The target was the ribonuclease P protein component of Dehalococcoides mccartyi.

Target sequence: MKQANRLTKREEYSQVLARGGTYIGPLAIMKTLPNNLELSRVGFIVSKKVGGAVERNRAKRILRESLRTTGLKQGWDIVFIARAKAATVKCAEMERVVKHLLGKAQILSKTDEKTSFKTD

Starting minibinder sequence: EEEFEFGGMTLDKKHKKIIRQLIKDVEKYKEKKLKEYKKNAPNGNSIVEWGPFTYTLAELKELFEEILKDLKDLL

Modelled complex:
């Protein structure tokens, strides 16, 4: 089962942002840091440049939805930093960006890696 | 002070060290990516791929500048 818990604490975000590896995509920046846990945790960052609370919530929802069906290798803390335009894109576009970034970081599970790359 | 909104973090000017590091990371990536594409597609009309999208080289330059502006405006 592919499960990801959420980063919920300032210290957790700060460690990933300060020490994590960086992967840059057209709609998001991703930072990753190995953790000492049996699972991966995902956090979302939006800037105030995304817009108001409605737009920021949409950006977070799009990112969260794009991860719902994505298999992750376990043991990683992962932070996605949304671009200002993230609230205006289609979920399918964000899903492809998220899978691209996770693939570059080698955090996709092998099952999802095959699914993500074979059709393009 | 950190503001968590719907289980996430809002990045603002109190995170200046993190924002400056992100800007450096994007600038370094931009330099490498544009050099790579310019080598293979020496004009602005050439089509390149970044993630799931395609761009002209000129569009890619503009995209990186937008990303950098968004980050710099938080400072």

However plausible, the structures and binding effects reported here were all predicted rather than measured.

## Step 1: Positions 4 and 7

According to the prediction, the binder carrying Phe4 to Asp and Gly7 to Met bound about as well as the parent sequence, meaning the best design so far. In the binder's N-terminal loop, Asp4 gave up the aromatic packing against target Arg10 and Tyr13, while Met7 reached target Arg6 and formed a backbone hydrogen bond to Tyr13. Loss and gain may have cancelled, and neither substitution was kept.

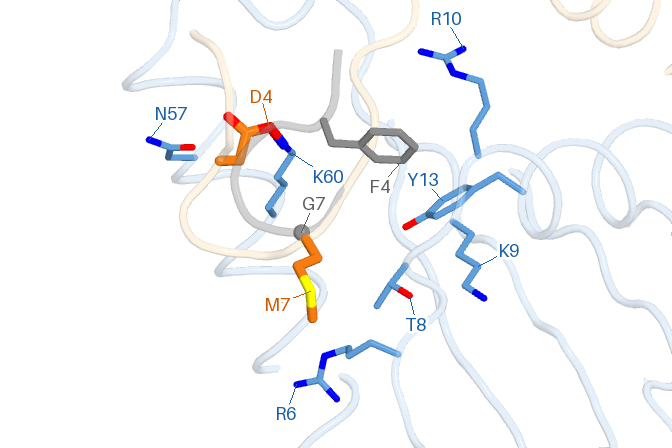
Gly7 to Met and Phe4 to Asp near target Arg6, Arg10 and Tyr13, with old side chains gray, new ones orange and target residues blue. In every panel, a dashed line is a polar contact in that particular model; the text follows the consensus of the predictions, so the two can differ.

## Step 2: Positions 2 and 6

Glu2 to Lys and Phe6 to Leu were assessed next, and predicted binding was on par with that of the parent sequence, which was retained. Binder position 2 had no stable contact with either charge. The binder shifted, and Leu6 lay against target Tyr13 and Ile45, whereas Phe6 had met Asn57 and Arg64. New loop contacts with target Arg10 possibly offset the lost packing of binder Phe4.

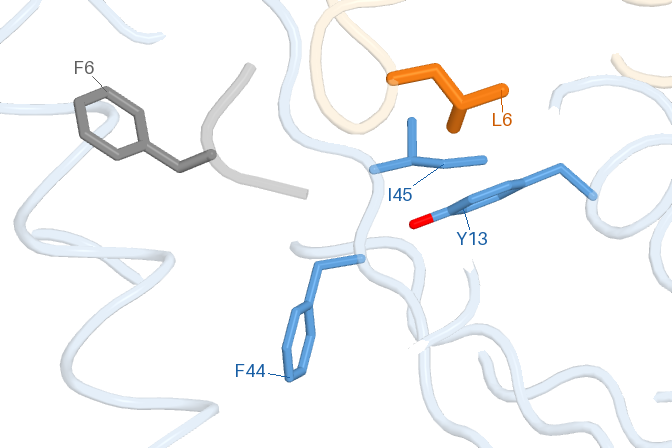
Phe6 to Leu near target Tyr13, Phe44 and Ile45, with the old binder overlaid on the new pose.

## Step 3: Positions 2, 51 and 52

Against the parent sequence, Glu2 to Asn, Gly51 to Glu and Pro52 to Gly gave far stronger predicted binding. Binder Gly51 had only grazed target His100, whereas Glu51 hydrogen-bonded to it and formed a salt bridge with Lys104 on the same helix. Gly52 replaced proline's packing against target Arg96 and Val97 with a backbone hydrogen bond to Arg96, perhaps helped by glycine's flexibility. Asn2 hardly reached target Lys48.

The binder also moved, gaining salt bridges from its Asp12 and Lys14 to target Arg10 and Glu11, respectively, while its Met9 lost backbone pairing with target Phe44 and Val46. No single substitution could be credited, and all three entered the parent sequence.

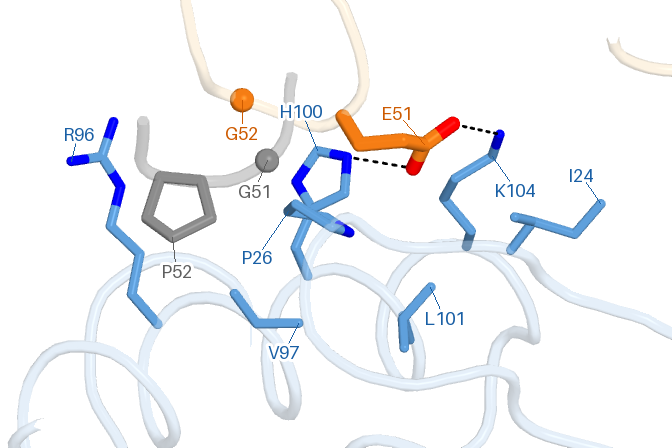
Gly51 to Glu and Pro52 to Gly near target Arg96, His100 and Lys104.

## Step 4: Positions 9, 14 and 50

Met9 to Tyr, Lys14 to Ala and Trp50 to Asn were predicted to leave the binder far less able to bind, and were discarded. The broad ring of binder Trp50 had covered target Ile24, Gly25 and Pro26, where the small, polar Asn50 held no lasting contact. Ala14 lost the salt bridge to target Glu11, and Tyr9 kept target Arg10 but not Tyr13. Uncovering the nonpolar patch was a plausible cause, though not an isolated one.

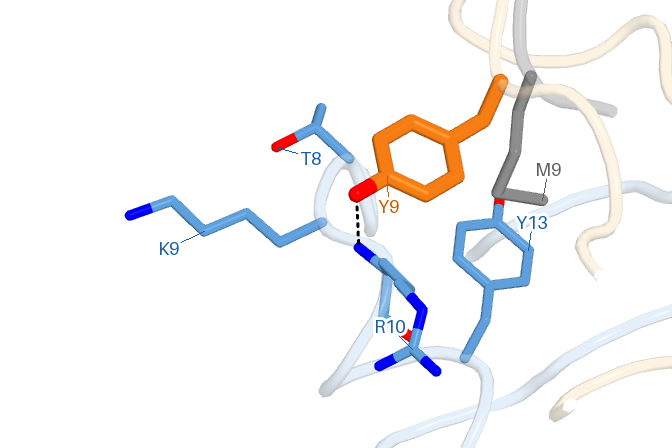
Met9 to Tyr near target Arg10 and Tyr13.

## Step 5: Positions 18 and 26

In the prediction, the variant with Ile18 to Arg and Val26 to Trp bound worse than the parent sequence and was dropped. Arg18 kept target Leu17 and Ala18 but lost Ser14. Trp26 still rested on target Ile24, while binder Tyr29 no longer did. Either crowding around Ile24 or added positive charge against a basic target could have been responsible.

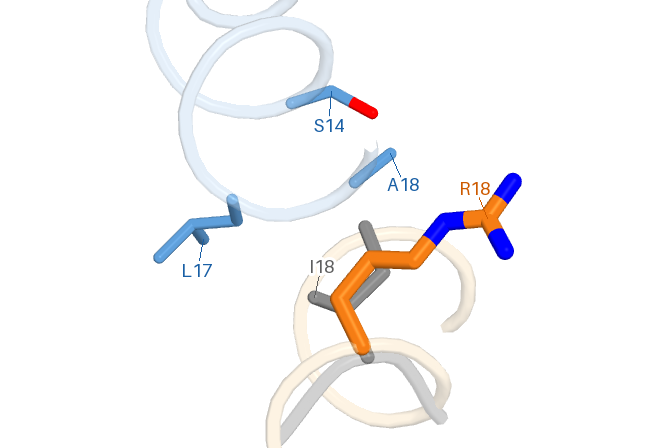
Ile18 to Arg near target Ser14, Leu17 and Ala18.

## Step 6: Positions 3, 4 and 17

When Glu3 to Asp, Phe4 to Glu and Lys17 to Pro were assessed, computed binding roughly matched that of the parent sequence, which stayed in place. Binder positions 3 and 17 had no stable contacts before or after. Glu4 lost the hydrophobic contact with target Ile45, but the pose shifted and binder Leu11 took up that residue, possibly compensating.

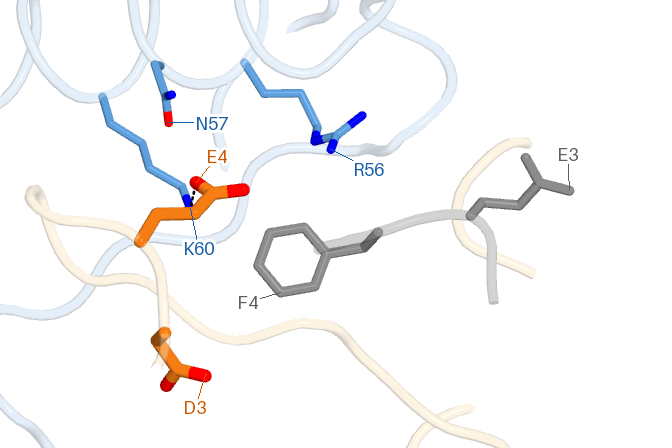
Phe4 to Glu and Glu3 to Asp near target Arg56, Asn57 and Lys60, with the old binder overlaid on the new pose.

## Step 7: Positions 6 and 9

Compared with the parent sequence, Phe6 to Met with Met9 to Trp was about equivalent in predicted binding and was not adopted. Binder residue 6 moved from target Phe44 and Lys60 to Tyr13, while Trp9 left Tyr13 and lay along target Thr8, Lys9 and Arg10. The loop appeared able to accommodate different large side chains by changing partners.

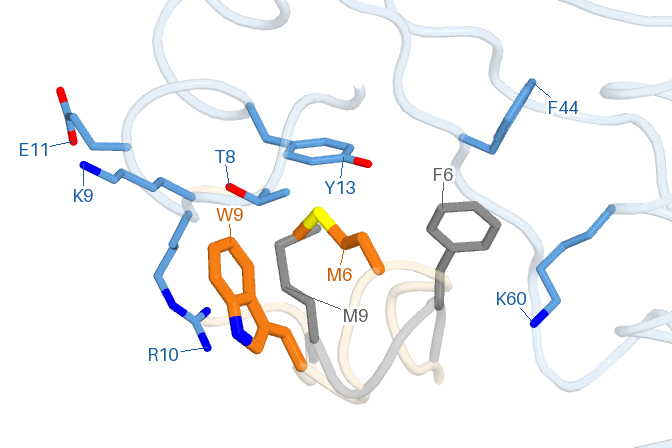
Phe6 to Met and Met9 to Trp near target Arg10, Tyr13 and Phe44.

## Step 8: Positions 4, 29 and 73

Phe4 to His, Tyr29 to Trp and Asp73 to His were predicted to leave the binder about as able to bind, and none was kept. His4 lost target Ile45, which binder Phe6 picked up, and Trp29 preserved aromatic packing on target Ile24. His73 stayed against target Lys49 without the salt bridge, suggesting that this charge pair was dispensable.

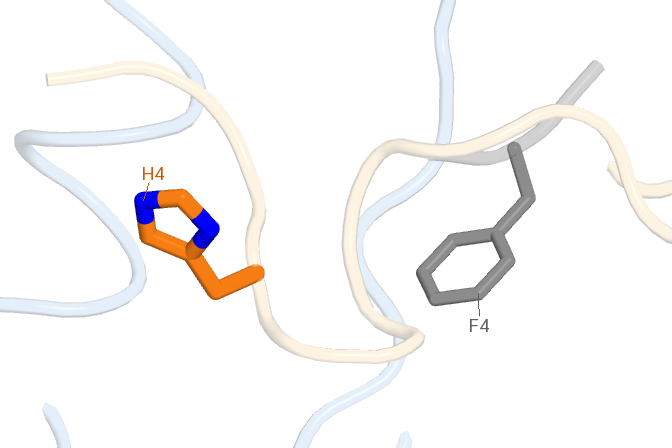
Phe4 to His, with the old binder overlaid on the new pose and no target residue near enough to draw.

## Step 9: Positions 9, 53 and 73

According to the prediction, Met9 to Val, Phe53 to Ile and Asp73 to Gln made little difference to binding, so the parent sequence stood. Val9 lay along target Thr8 to Arg10, and Gln73 touched target Lys49 without a salt bridge. Binder Phe53 had packed against target Pro26, Arg96 and Val97, whereas Ile53 only brushed Pro26. The contacts did not explain why that loss was tolerated.

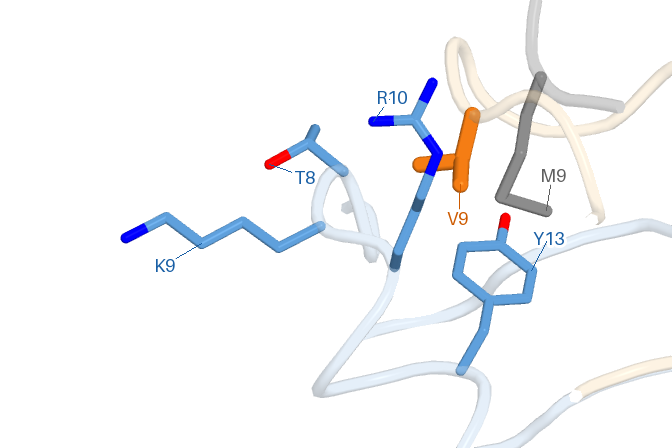
Met9 to Val near target Thr8, Lys9 and Arg10.

## Step 10: Positions 26 and 51

The variant assessed here carried Val26 to Tyr and Glu51 to Trp, and its predicted binding was far weaker than that of the parent sequence. Tyr26 remained on target Ile24. Trp51 spread over target Ile24 to Pro26, His100, Leu101 and Lys104, but lost the His100 hydrogen bond and the Lys104 salt bridge. Two added rings may have crowded a patch already occupied by binder Trp50. Both substitutions were discarded.

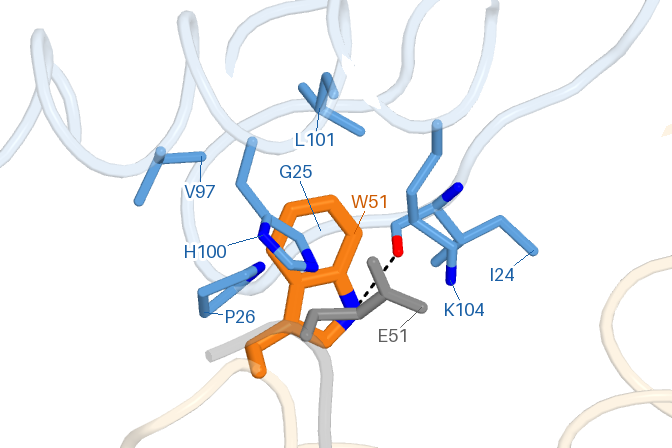
Glu51 to Trp near target Ile24, Pro26, His100 and Lys104.

## Step 11: Positions 3, 63 and 73

Relative to the parent sequence, Glu3 to Gln, Leu63 to Phe and Asp73 to Leu gave far weaker computed binding and were rejected. Binder position 3 still had no stable contact, while Phe63 extended from target Pro26 to Gly25 and Arg83. Leu73 lost the salt bridge to target Lys49, but so had histidine and glutamine without evident cost. Excess bulk at 63 or a nonpolar residue at 73 therefore seemed a likelier cause.

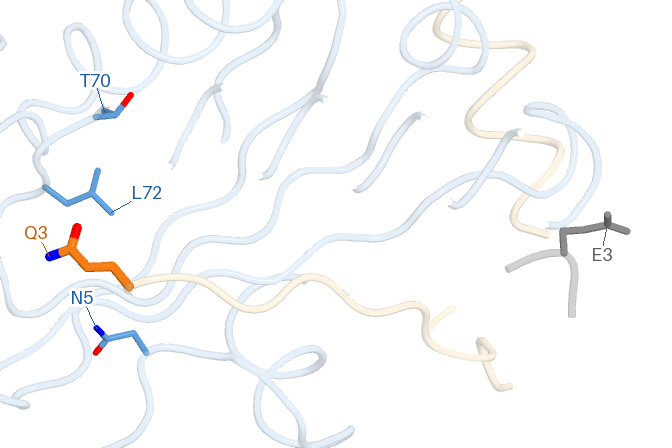
Glu3 to Gln with target Asn5, Thr70 and Leu72, the old binder overlaid on the new pose.

## Step 12: Positions 51 and 70

Glu51 to Trp and Asp70 to Glu were predicted to leave the binder far less able to bind, and were not retained. Glu70 preserved the aspartate's salt bridge to target Arg83 and hydrogen bond to the Ala84 backbone. Trp51 again traded its polar bonds to target His100 and Lys104 for wider packing and a hydrogen bond to the Ile24 backbone. Being shared with step 10, tryptophan was the main suspect, although it was never tested alone.

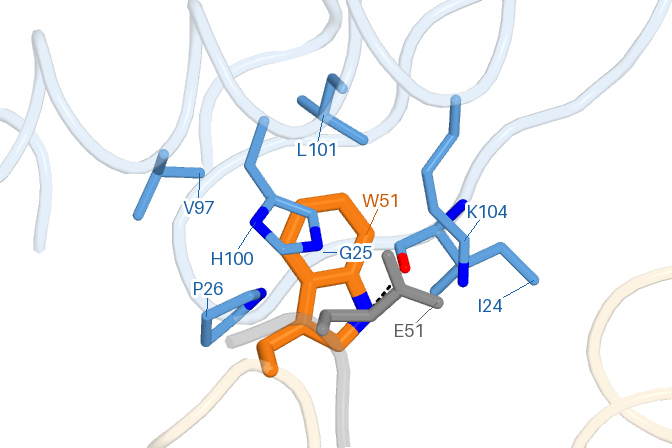
Glu51 to Trp among target Ile24, His100, Leu101 and Lys104.

## Step 13: Positions 10, 12 and 53

As modelled, the variant with Thr10 to Ser, Asp12 to Trp and Phe53 to Tyr bound much like the parent sequence, which was kept. Ser10 lost the backbone hydrogen bond to target Arg10, and Trp12 replaced a salt bridge to that arginine with packing, a possible substitute because aromatic rings attract cations. Tyr53 held target Pro26 and Val97 but not Arg96.

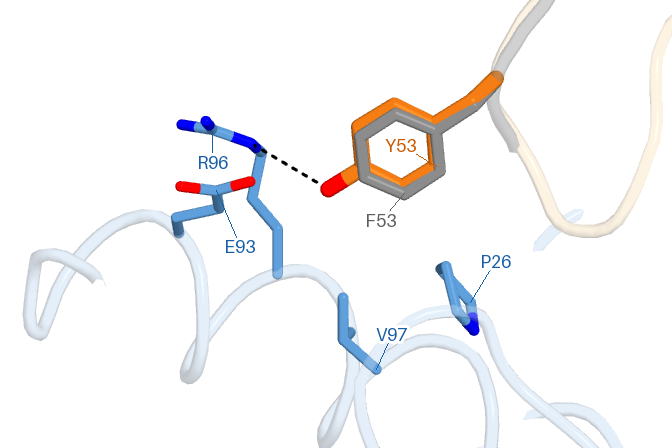
Phe53 to Tyr near target Pro26, Arg96 and Val97.

## Step 14: Positions 15 and 51

His15 to Asp and Glu51 to Ala were assessed together, and predicted binding was on par with that of the parent sequence. Asp15 kept the hydrogen bond to target Ser14 and formed a salt bridge with Arg10. Ala51 gave up the bonds to target His100 and Lys104. Unless gains elsewhere masked a cost, those bonds were not essential, which pointed to bulk as the trouble with Trp51. Neither substitution was carried forward.

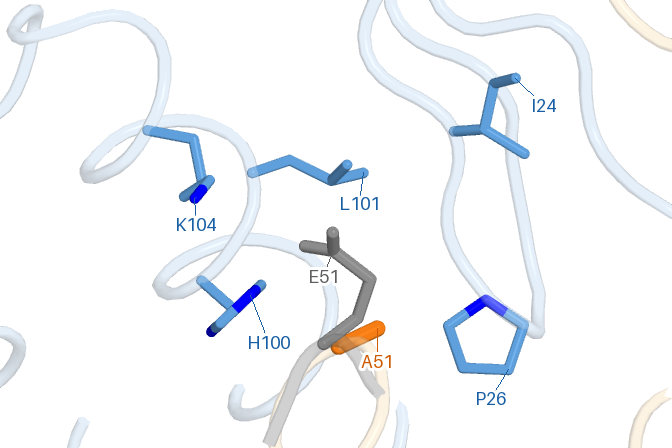
Glu51 to Ala near target Ile24, Pro26, His100 and Lys104.

## Step 15: Positions 10 and 18

Against the parent sequence, Thr10 to Pro with Ile18 to Glu gave stronger predicted binding, and both were carried forward. Pro10 kept the backbone hydrogen bond to target Arg10, and Glu18 kept target Leu17 and Ala18 while losing Ser14. Binder Leu11 gained target Ile45, and binder His15 gained target Tyr13 and Leu17. Proline may have stiffened the loop. Glu18 touched the same residues as Arg18 in step 5, so negative charge may also have suited this basic target better, but neither effect was isolated.

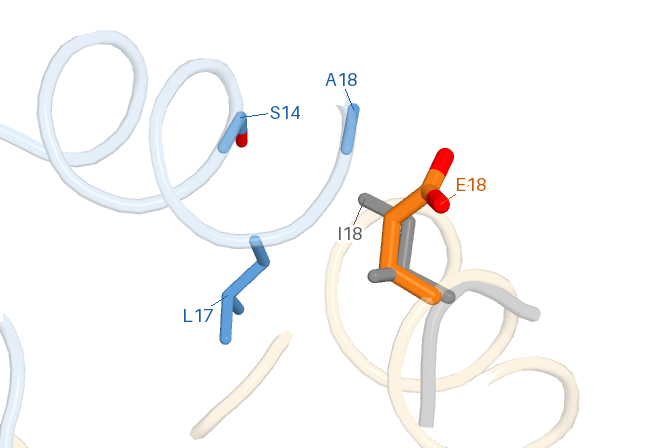
Ile18 to Glu near target Ser14, Leu17 and Ala18.

## Step 16: Positions 1 and 14

Glu1 to Asn and Lys14 to Glu were predicted to leave binding about level with the new parent sequence, and were not kept. Asn1 lost only a marginal contact with target Lys48. Reversing the charge at binder position 14 removed the salt bridge to target Glu11, so that pair probably mattered little, strengthening the suspicion that losing Trp50 had hurt in step 4.

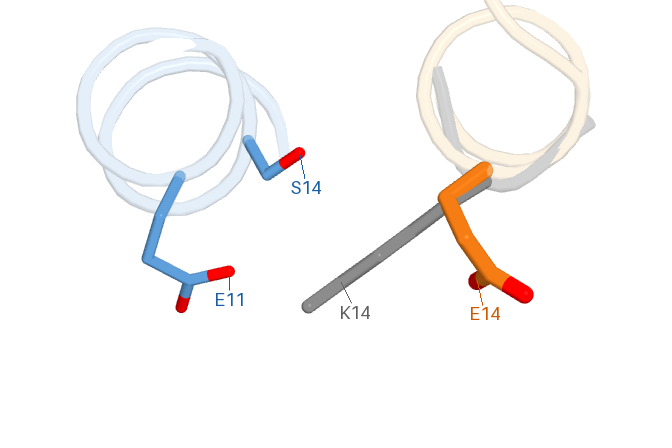
Lys14 to Glu near target Glu11 and Ser14.

## Step 17: Positions 5 and 6

According to the prediction, the variant with Glu5 to Leu and Phe6 to Leu bound much like the parent sequence and did not replace it. Binder Glu5 had paired with the backbone of target Phe44, packed against Lys60 and formed a salt bridge with Arg64, whereas Leu5 scarcely met Phe44. Binder residue 6 moved from target Arg6 to Tyr13. The contacts left the absence of a penalty unexplained.

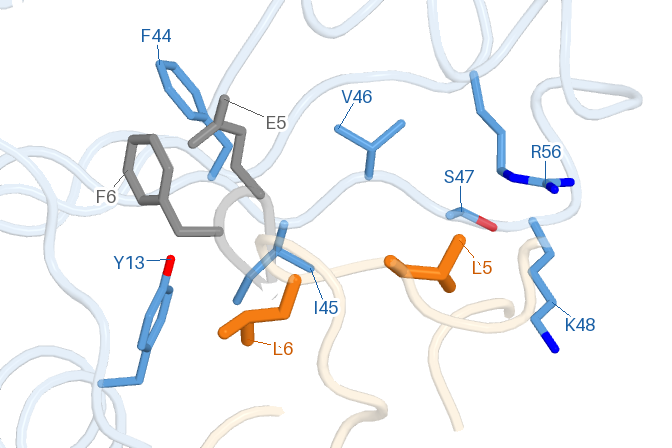
Phe6 to Leu and Glu5 to Leu near target Tyr13, Phe44 and Ile45, with the old binder overlaid on the new pose.

## Step 18: Positions 12 and 19

When Asp12 to Asn and Ile19 to Phe were assessed, predicted binding was weaker than that of the parent sequence, and both were dropped. Neutral Asn12 lost the salt bridge to target Arg10, a loss tolerated in steps 9 and 13. Phe19 packed against target Leu17, Ile45 and Ile81, where isoleucine had made little contact. However, binder Leu11 lost target Ile45 and binder Pro10 lost its hydrogen bond to target Arg10, suggesting that the ring may have displaced the loop.

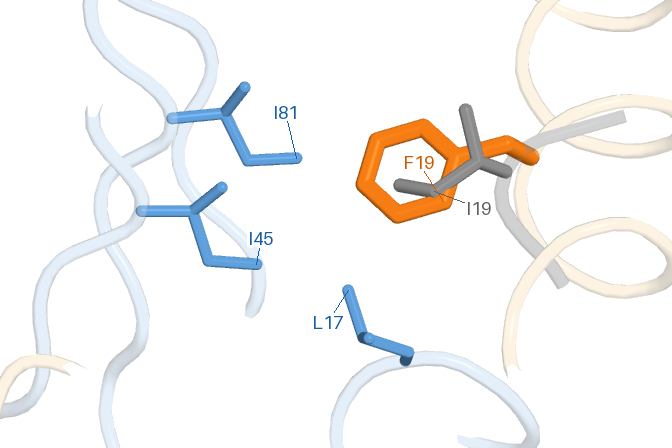
Ile19 to Phe near target Leu17, Ile45 and Ile81.

## The resulting design and the target's preferences

The best design came from step 15 and was predicted to bind far better than the starting sequence, with a confidently modelled interface. It carried Glu2 to Asn, Thr10 to Pro, Ile18 to Glu, Gly51 to Glu and Pro52 to Gly.

Final sequence: ENEFEFGGMPLDKKHKKEIRQLIKDVEKYKEKKLKEYKKNAPNGNSIVEWEGFTYTLAELKELFEEILKDLKDLL

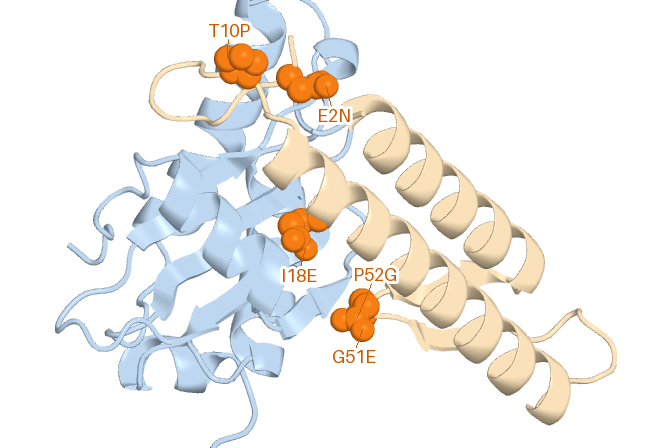
The final complex, with the target pale blue, the binder pale orange and side chains that differ from the start as orange spheres.

The predictions favored nonpolar cover of target Ile24 to Pro26, supplied by binder Val26, Tyr29, Trp50, Phe53 and Leu63, with some latitude at 29 and 53. Beside this patch they favored Glu51 with Gly52, facing the target helix bearing Arg96, His100 and Lys104, although alanine was tolerated at 51. They also favored Pro10 with Glu18 along the target helix from Arg10 to Ala18. Acidic binder residues 66 and 70 paired with target Arg83, but their charge was never removed to test its value.

Binder positions 4, 5, 6 and 9 accepted other side chains, and the salt bridges from 12, 14 and 73 appeared dispensable. The predictions disfavored variants that removed Trp50, placed arginine at 18 or leucine at 73, or introduced aromatic rings at 19, 26, 63 and especially 51. Because every step combined substitutions, these assignments remained inferences, but added bulk around target Ile24 to Pro26 repeatedly accompanied weaker predicted binding, even when it widened the contact.